# Tuning a minibinder against a bacterial asparaginase

The starting design was a 93-residue minibinder that laid a set of β-strands against the loops and strands of its target, a bacterial asparaginase (possibly a single domain of it). All structures and binding effects described here came from computation, not measurement.

Target sequence: MAQENVQVPITGKIISVNVKAGDAVQEGDIICILESMKMENPILAPTGGTIAQIGVVADQTVKPGDTIAVIEYE

Starting design: GRPRPRVKSSKVEDDSGSAIVEHRGREISVNVWYDYDEGEWEAEAVGDFIVAVQDADGEVTVVLDDEKRVIYYVVFYPDKTVQVFPQRHPHND

The two are predicted to dock like this:
């Protein structure tokens, strides 16, 4: 069992969180929407797997390196 | 696994920095500096990939969009480290 830590890439605000713990995801699925520089940036799953945990909530201000989600994969 | 980008080398000072990011056998050179006349951080990169530069609480982030596949976020931290975060380009395929 391996884990992928999906991290915030840029300072901004979480607009929405589109998945929850236990959800199955595929590469490219939207995990959350991050507002930065007046633009909405969809944060996409880098790999398929299962969401083990979610580290952010809507309206949260975030910085690079903060955990958005942890994906478990085979 | 998929090859991930990495910071091959970097040099960071109080008002400037440089990094070489490697991904899939290619290198992207990124430079940042504080422009005292304009009062803001500026950046340049080989290949004119720069989409944006953000300064937030001493973290300077350069956003590189090198086509339709990957967006690179190169972060120059106050502690003089550099990280690169890839994001899959949000486009319809």
């Amino acid at each position: 069992m391996a884990q992928e830590n999906v991290q915030v890439p840029i300072t901004g605000k979480i607009i929405s969180v589109n998945v929850k713990a236990g959800d199955a995801v595929q590469e490219g699925d939207i995990i959350c929407i991050l507002e930065s520089m007046k633009m909405e940036n969809p944060i996409l799953a880098p790999t398929g797997g299962t969401i083990a945990q979610i580290g952010v909530v809507a309206d949260q201000t975030v910085k690079p390196g903060d955990t958005i989600a942890v994906i478990e994969y085979e | 696994g998929r090859p991930r980008p990495r910071v091959k080398s970097s040099k960071v000072e109080d008002d400037s920095g440089s990094a070489i990011v490697e991904h899939r056998g290619r290198e992207i050179s990124v430079n940042v500096w504080y422009d005292y006349d304009e009062g803001e951080w500026e950046a340049e990169a080989v290949g004119d990939f720069i989409v944006a530069v953000q300064d937030a609480d001493g973290e300077v982030t350069v956003v590189l969009d090198d086509e339709k596949r990957v967006i690179y976020y190169v972060v120059f931290y106050p502690d003089k480290t550099v990280q690169v975060f890839p994001q899959r380009h949000p486009h319809n395929d």

Below, residues belong to the binder unless assigned to the target. On strand 5, Q54 lay against target I10 and M37 and hydrogen-bonded to target S36 and the backbone of target T11. Beside it, A52 met target M37 and A56 met target T11. T61 on strand 6 touched target I10, while on strand 7, Y73 covered target P9 and I10 and V75 met target P64.

On strand 8, F85 rested among target Q7, P9, P64 and G65, Q87 against target P9 and I43, and R88 against target L44. In the loops, P90 touched target P42, and R2 and R4 formed salt bridges with target E27 and E4, respectively.

Each step mutated the incumbent, the best design up to that point.

## Step 1: I50K

Given I50K, the model expected improved binding. Neither isoleucine nor lysine at this strand 5 position made a lasting target contact, so the contacts did not explain the gain. K50 was carried forward.

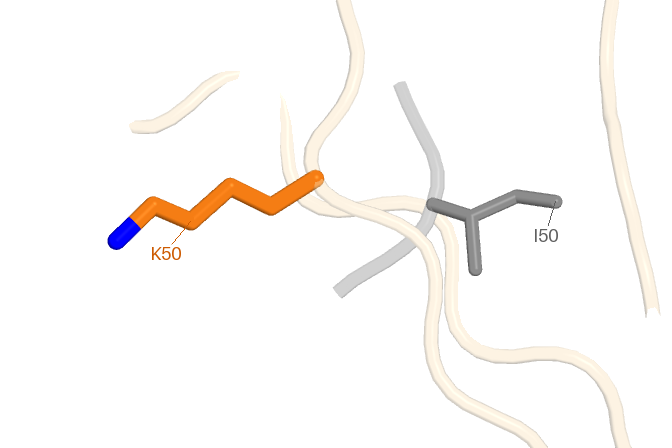
I50K, with the old binder laid onto the new pose, the old side chain gray and the new one orange; target residues, blue in close-ups, are too distant to appear. In every panel, a dashed line is a polar contact in that particular model; the text counts only contacts that most of the models share.

## Step 2: R4S, A56G and Q87L

R4S, A56G and Q87L left the predicted hold on the target far looser than the incumbent's. They removed the charge paired with target E4, the methyl group against target T11 and the amide beside target I43. The variant could not be placed reliably, and no single loss could be blamed.

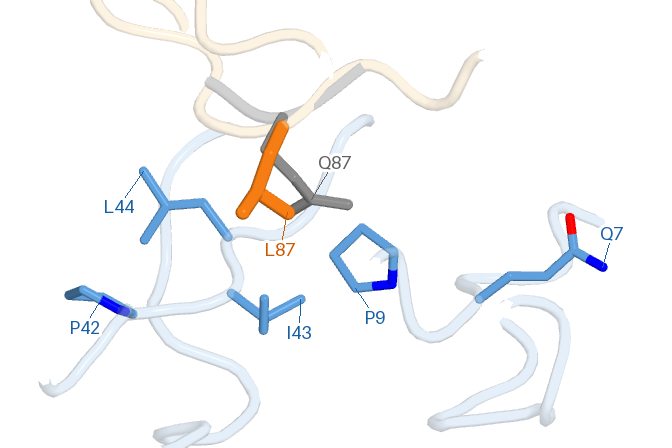
Q87L, laid onto the earlier design's pose, with target Q7, P9, P42, I43 and L44.

## Step 3: T81S

With T81S, the complex was predicted to be about as stable as before. The mutation kept a hydroxyl and dropped a methyl group on strand 8, where neither residue consistently reached the target. The incumbent kept T81.

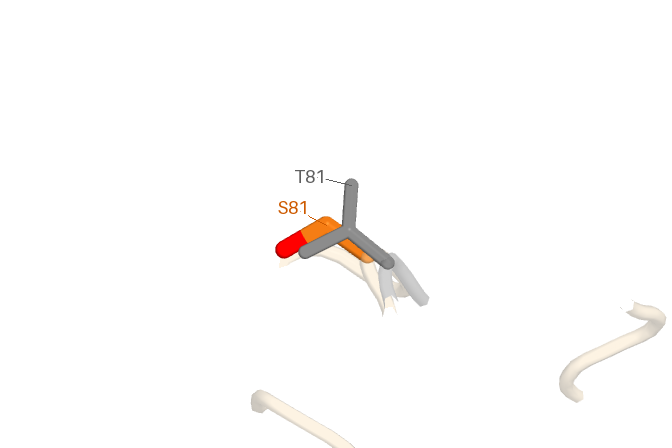
T81S, with no target residue near enough to draw.

## Step 4: A52P

Per the model, A52P probably lowered affinity greatly. A52 had no persistent target contact in this incumbent, yet the variant lacked a dependable binding position. Proline has no backbone NH for strand pairing, so it may have distorted strand 5, which also carried Q54.

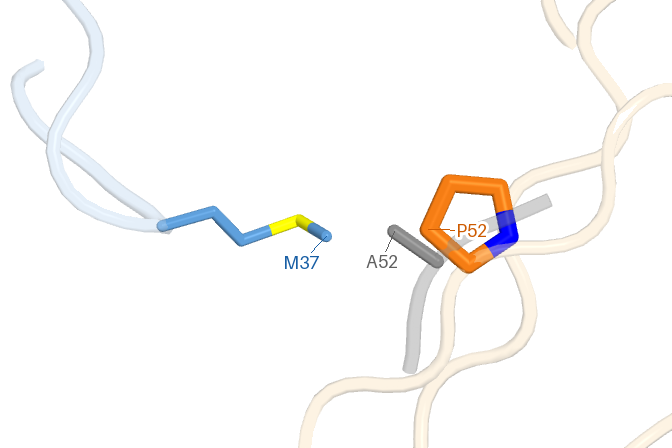
A52P with target M37.

## Step 5: P5A, Y73F and P90R

After P5A, Y73F and P90R, modelled binding moved sharply downward. P5 had made no regular contact, but Y73 had covered target P9 and I10, and P90 had met target P42. No clear binding arrangement remained. The missing tyrosine hydroxyl or the loss of loop-stiffening prolines could have been responsible.

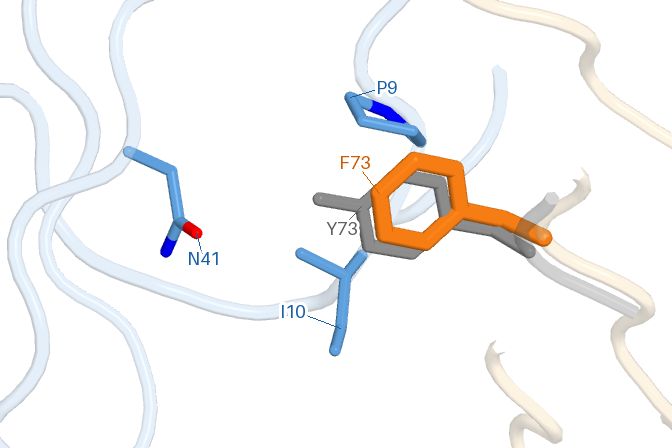
Y73F with target P9, I10 and N41.

## Step 6: A52L, T61K and F85I

Against the incumbent, A52L, T61K and F85I were predicted to make a far poorer binder. Position 52 grew bulkier, a charged residue replaced the threonine against target I10, and the ring among target Q7, P9, P64 and G65 disappeared. Placement became uncertain, and these effects could not be separated.

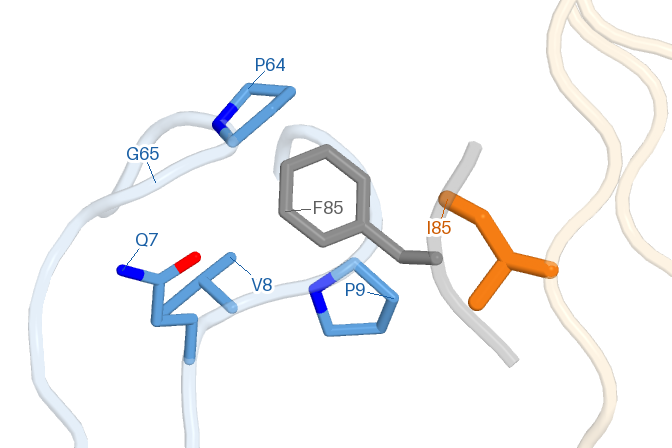
F85I with target Q7, V8, P9, P64 and G65.

## Step 7: Y77F

Given Y77F, the model expected greatly diminished binding. Y77, on strand 7, had only grazed target P64, yet deleting its hydroxyl left no trustworthy model of the complex. This suggested a role for the hydroxyl that the incumbent's contacts did not reveal.

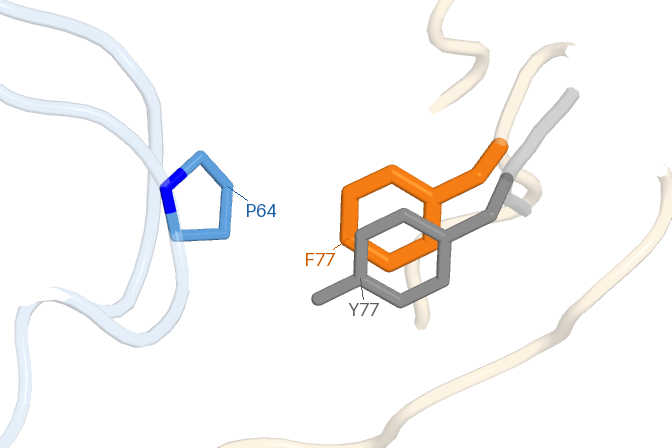
Y77F with target P64.

## Step 8: N31D, T81S and P86V

N31D, T81S and P86V left the computed hold far tighter. None of these positions, on strands 3 and 8, steadily engaged the target before or after, but Q87 gained a hydrogen bond to the backbone of target L44.

Valine suits a β-strand better than proline, so P86V may have settled the backbone between F85 and Q87. It was never tested alone, however, and T81S alone had changed little. All three mutations entered the incumbent.

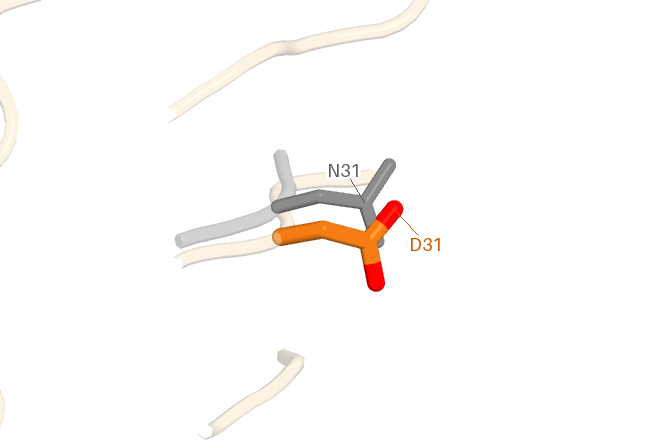
N31D, with no target residue near enough to draw.

## Step 9: V70D

Once the binder acquired V70D, the modelled complex was about as stable as before. This strand 7 position made no sustained target contact with either side chain, which may explain why a charge was tolerated. The mutation was not kept.

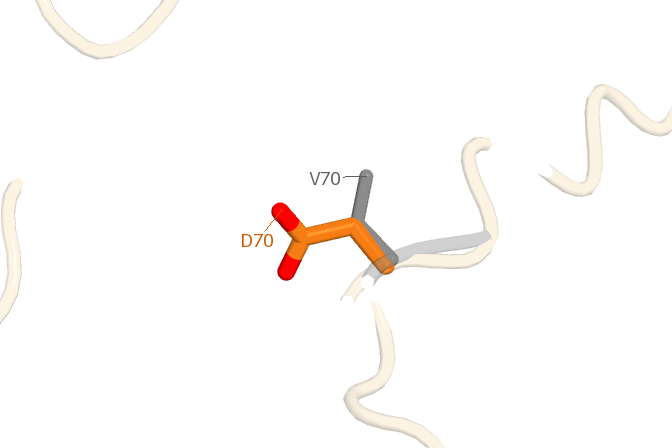
V70D, with no target residue near enough to draw.

## Step 10: F85G

According to the model, F85G probably caused a large drop in affinity. Glycine left nothing to fill the site formed by target Q7, P9, P64 and G65, and the binder could no longer be positioned with confidence. Lost nonpolar packing was a likely cause.

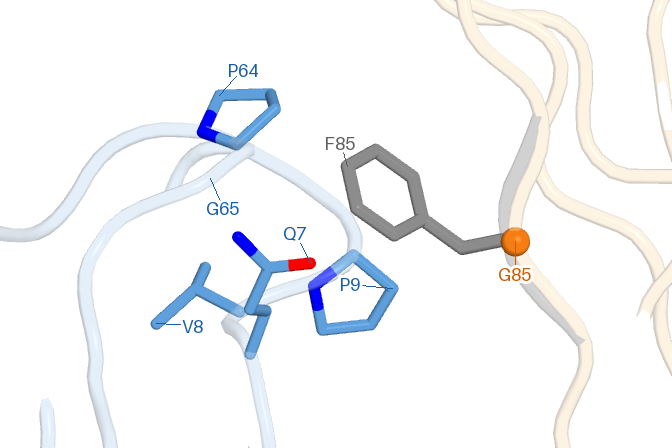
F85G, laid onto the earlier design's pose, with target Q7, V8, P9, P64 and G65.

## Step 11: F85L

After F85L, predicted binding moved steeply downward. Leucine preserved hydrophobic character but gave no reliable fit. The site appeared to need the size or flat face of an aromatic ring, which stacks well against prolines such as target P9 and P64.

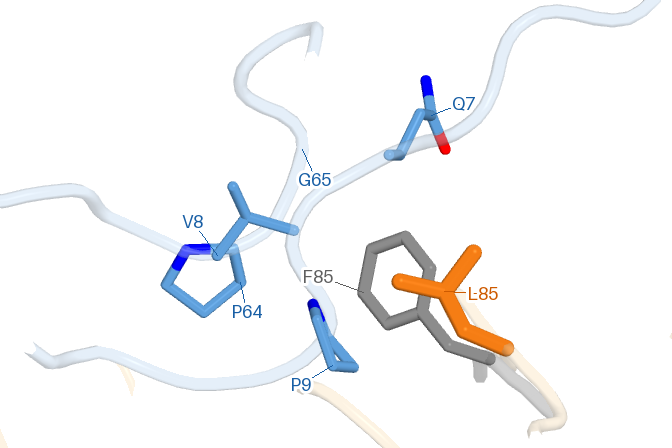
F85L with target Q7, V8, P9, P64 and G65.

## Step 12: Q54K, F85Q and P90A

Relative to the incumbent, Q54K, F85Q and P90A were predicted to give a much poorer binder. P90 had merely brushed target L44, whereas Q54 had supplied hydrogen bonds and F85 an aromatic face. The latter losses seemed likelier causes, although the variant's position was too uncertain to tell.

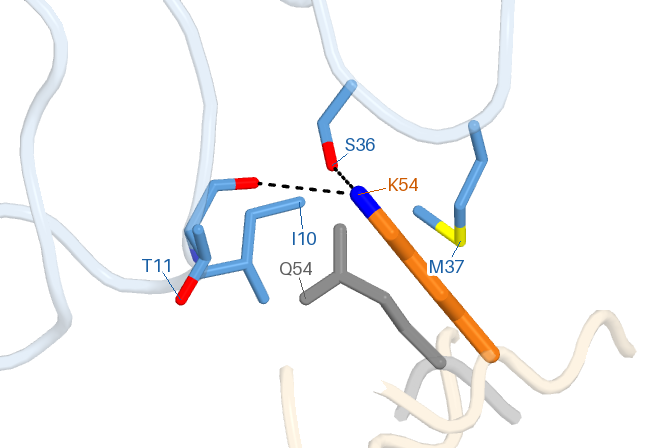
Q54K with target I10, T11, S36 and M37.

## Step 13: Q83T

Given Q83T, the model expected much weaker binding. On strand 8, Q83 had lightly touched target Q7, which the shorter threonine did not consistently reach. Elsewhere, P90 settled against target L44, and E59 lost a hydrogen bond to target T11. The interface may have shifted, but these changes hardly explained so large a loss.

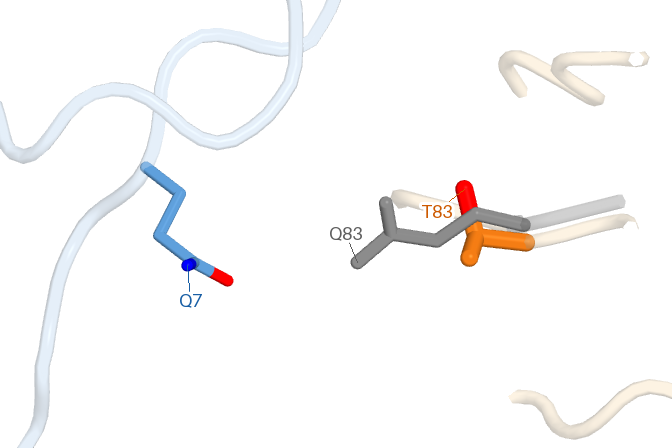
Q83T with target Q7.

## Step 14: R4L, E38K and V75A

R4L, E38K and V75A loosened the predicted hold considerably. R4L removed the charge paired with target E4, V75A shortened the side chain against target P64, and E38K reversed a loop charge that had no regular target partner. Without a credible bound structure, their contributions remained unresolved.

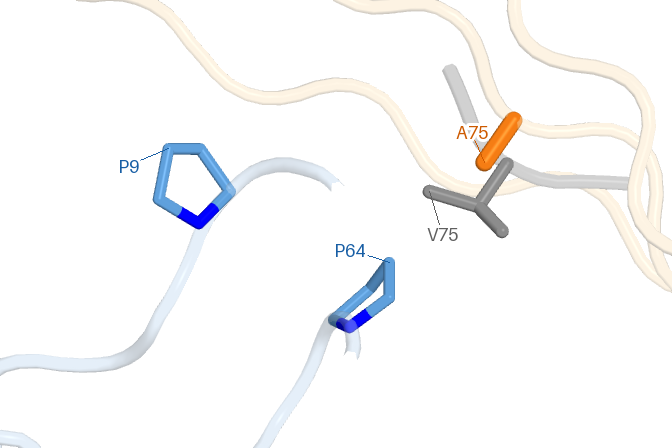
V75A with target P9 and P64.

## Step 15: Y77K, F85I and R88Q

With Y77K, F85I and R88Q, the complex was expected to be far less stable. The aromatic rings at 77 and 85 were lost from around target P64, as was the charge of R88, which by then paired with target E27. The binder found no convincing position, consistent with the earlier single mutations of Y77 and F85.

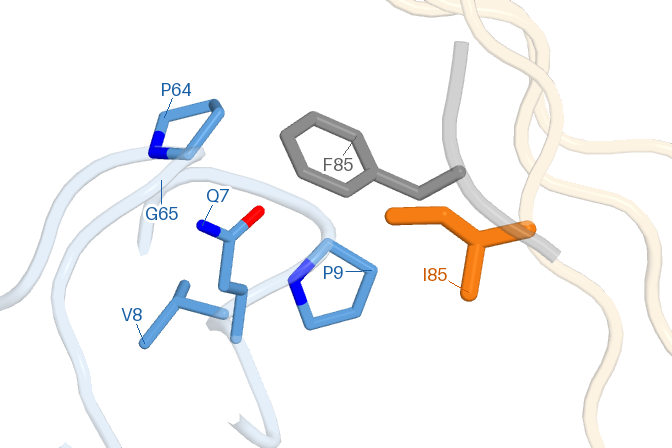
F85I with target Q7, V8, P9, P64 and G65.

## Step 16: Q54R, E59L and F85R

Per the model, Q54R, E59L and F85R probably lowered affinity severely. R54 retained glutamine's contacts except the hydrogen bond to target S36. L59 exchanged a hydrogen bond to target T11 for contact with target P64. R85 hydrogen-bonded to target Q7 but gave up the ring's packing, and Q87 lost its bond to the backbone of target L44. The net result could not show how each mutation would act alone.

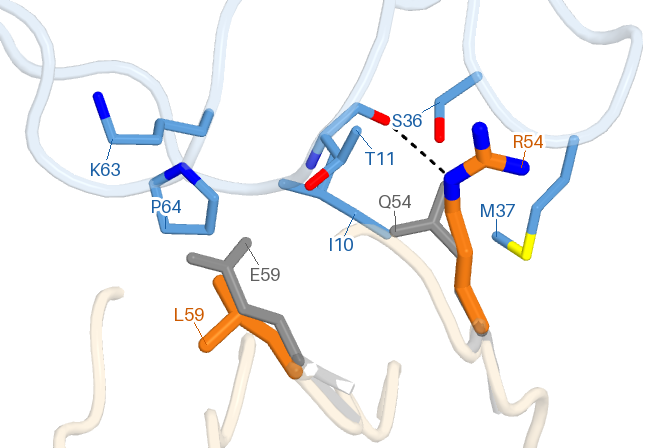
Q54R and E59L with target I10, T11, S36, M37, K63 and P64.

## Step 17: Q54K

After Q54K alone, computed binding moved downward. Lysine lay against target I10, T11 and M37 but lost the hydrogen bonds to target S36 and the backbone of target T11. Packing apparently could not replace glutamine's amide, which can both donate and accept hydrogen bonds. The step 8 design remained the incumbent.

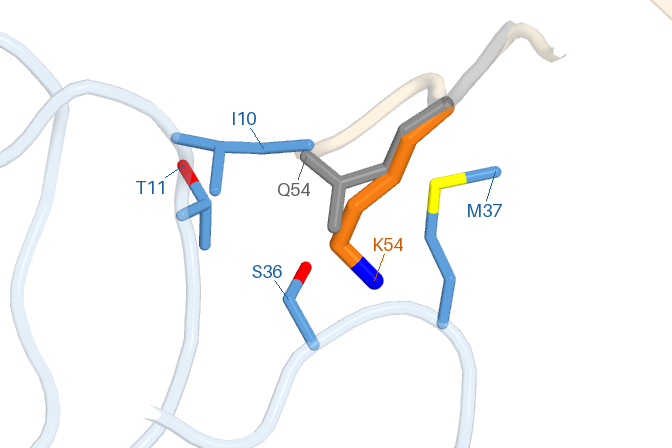
Q54K with target I10, T11, S36 and M37.

## Step 18: E59I

Against the incumbent, E59I was predicted to make a better binder. This strand 6 position gave up its hydrogen bond to target T11 and instead nestled against target P64, while Y77 gained a hydrogen bond to that proline's backbone. A nonpolar, strand-favoring side chain plausibly suited the proline ring better than a carboxylate did. Leucine had made a similar contact in step 16, where the accompanying mutations may have masked any benefit. I59 was carried forward.

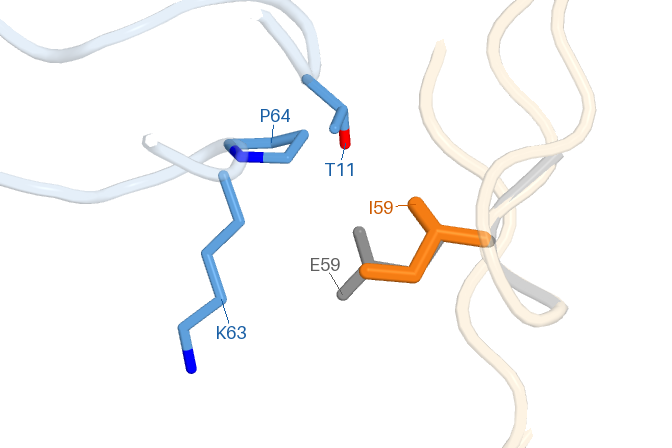
E59I with target T11, K63 and P64.

## Step 19: Q54E, D65Y and Q87F

Given Q54E, D65Y and Q87F, the model expected greatly diminished binding. D65, on strand 6, had made no lasting contact, but the glutamines had hydrogen-bonded to target T11, S36 and L44. Neither a carboxylate nor a phenyl ring can donate such bonds, which may explain why no dependable complex emerged. The incumbent stood.

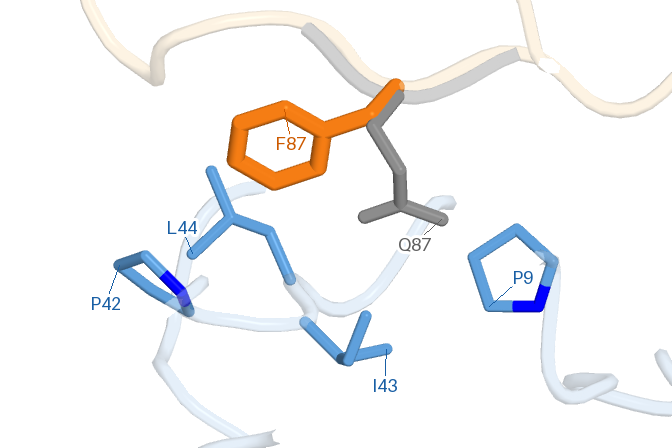
Q87F, laid onto the earlier design's pose, with target P9, P42, I43 and L44.

## The final design: N31D, I50K, E59I, T81S and P86V

The best design came from step 18. Its interface was modelled with confidence, and it was predicted to bind far better than the starting design.

Final sequence: GRPRPRVKSSKVEDDSGSAIVEHRGREISVDVWYDYDEGEWEAEAVGDFKVAVQDADGIVTVVLDDEKRVIYYVVFYPDKSVQVFVQRHPHND

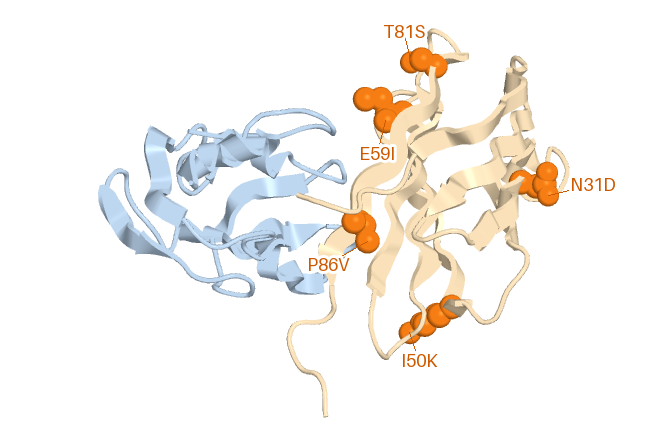
The final complex, with the target pale blue, the binder pale orange and side chains that differ from the start as orange spheres.

## What the target wanted from a binder

The predictions favored nonpolar cover for target P9, I10, M37 and P64. An aromatic F85 was central, with I59, V75 and Y77 completing the surroundings of target P64. Y73 and T61 covered target I10, and A52 and V63 met target M37, although the best side chains at those positions were not established.

They also favored neutral hydrogen-bonding groups: glutamine at 54 for target T11 and S36, tyrosine at 77 for the backbone of target P64, and glutamine at 87 for the backbone of target L44. R88 added a positive partner for target E27, though it and Q87 were mutated only in combinations. Keeping Q83 was favored for less obvious reasons, as were K50 and the combination of D31, S81 and V86.

The predictions argued against proline at 52, small or aliphatic replacements for F85, removal of the Y77 hydroxyl, and charged side chains in place of Q54.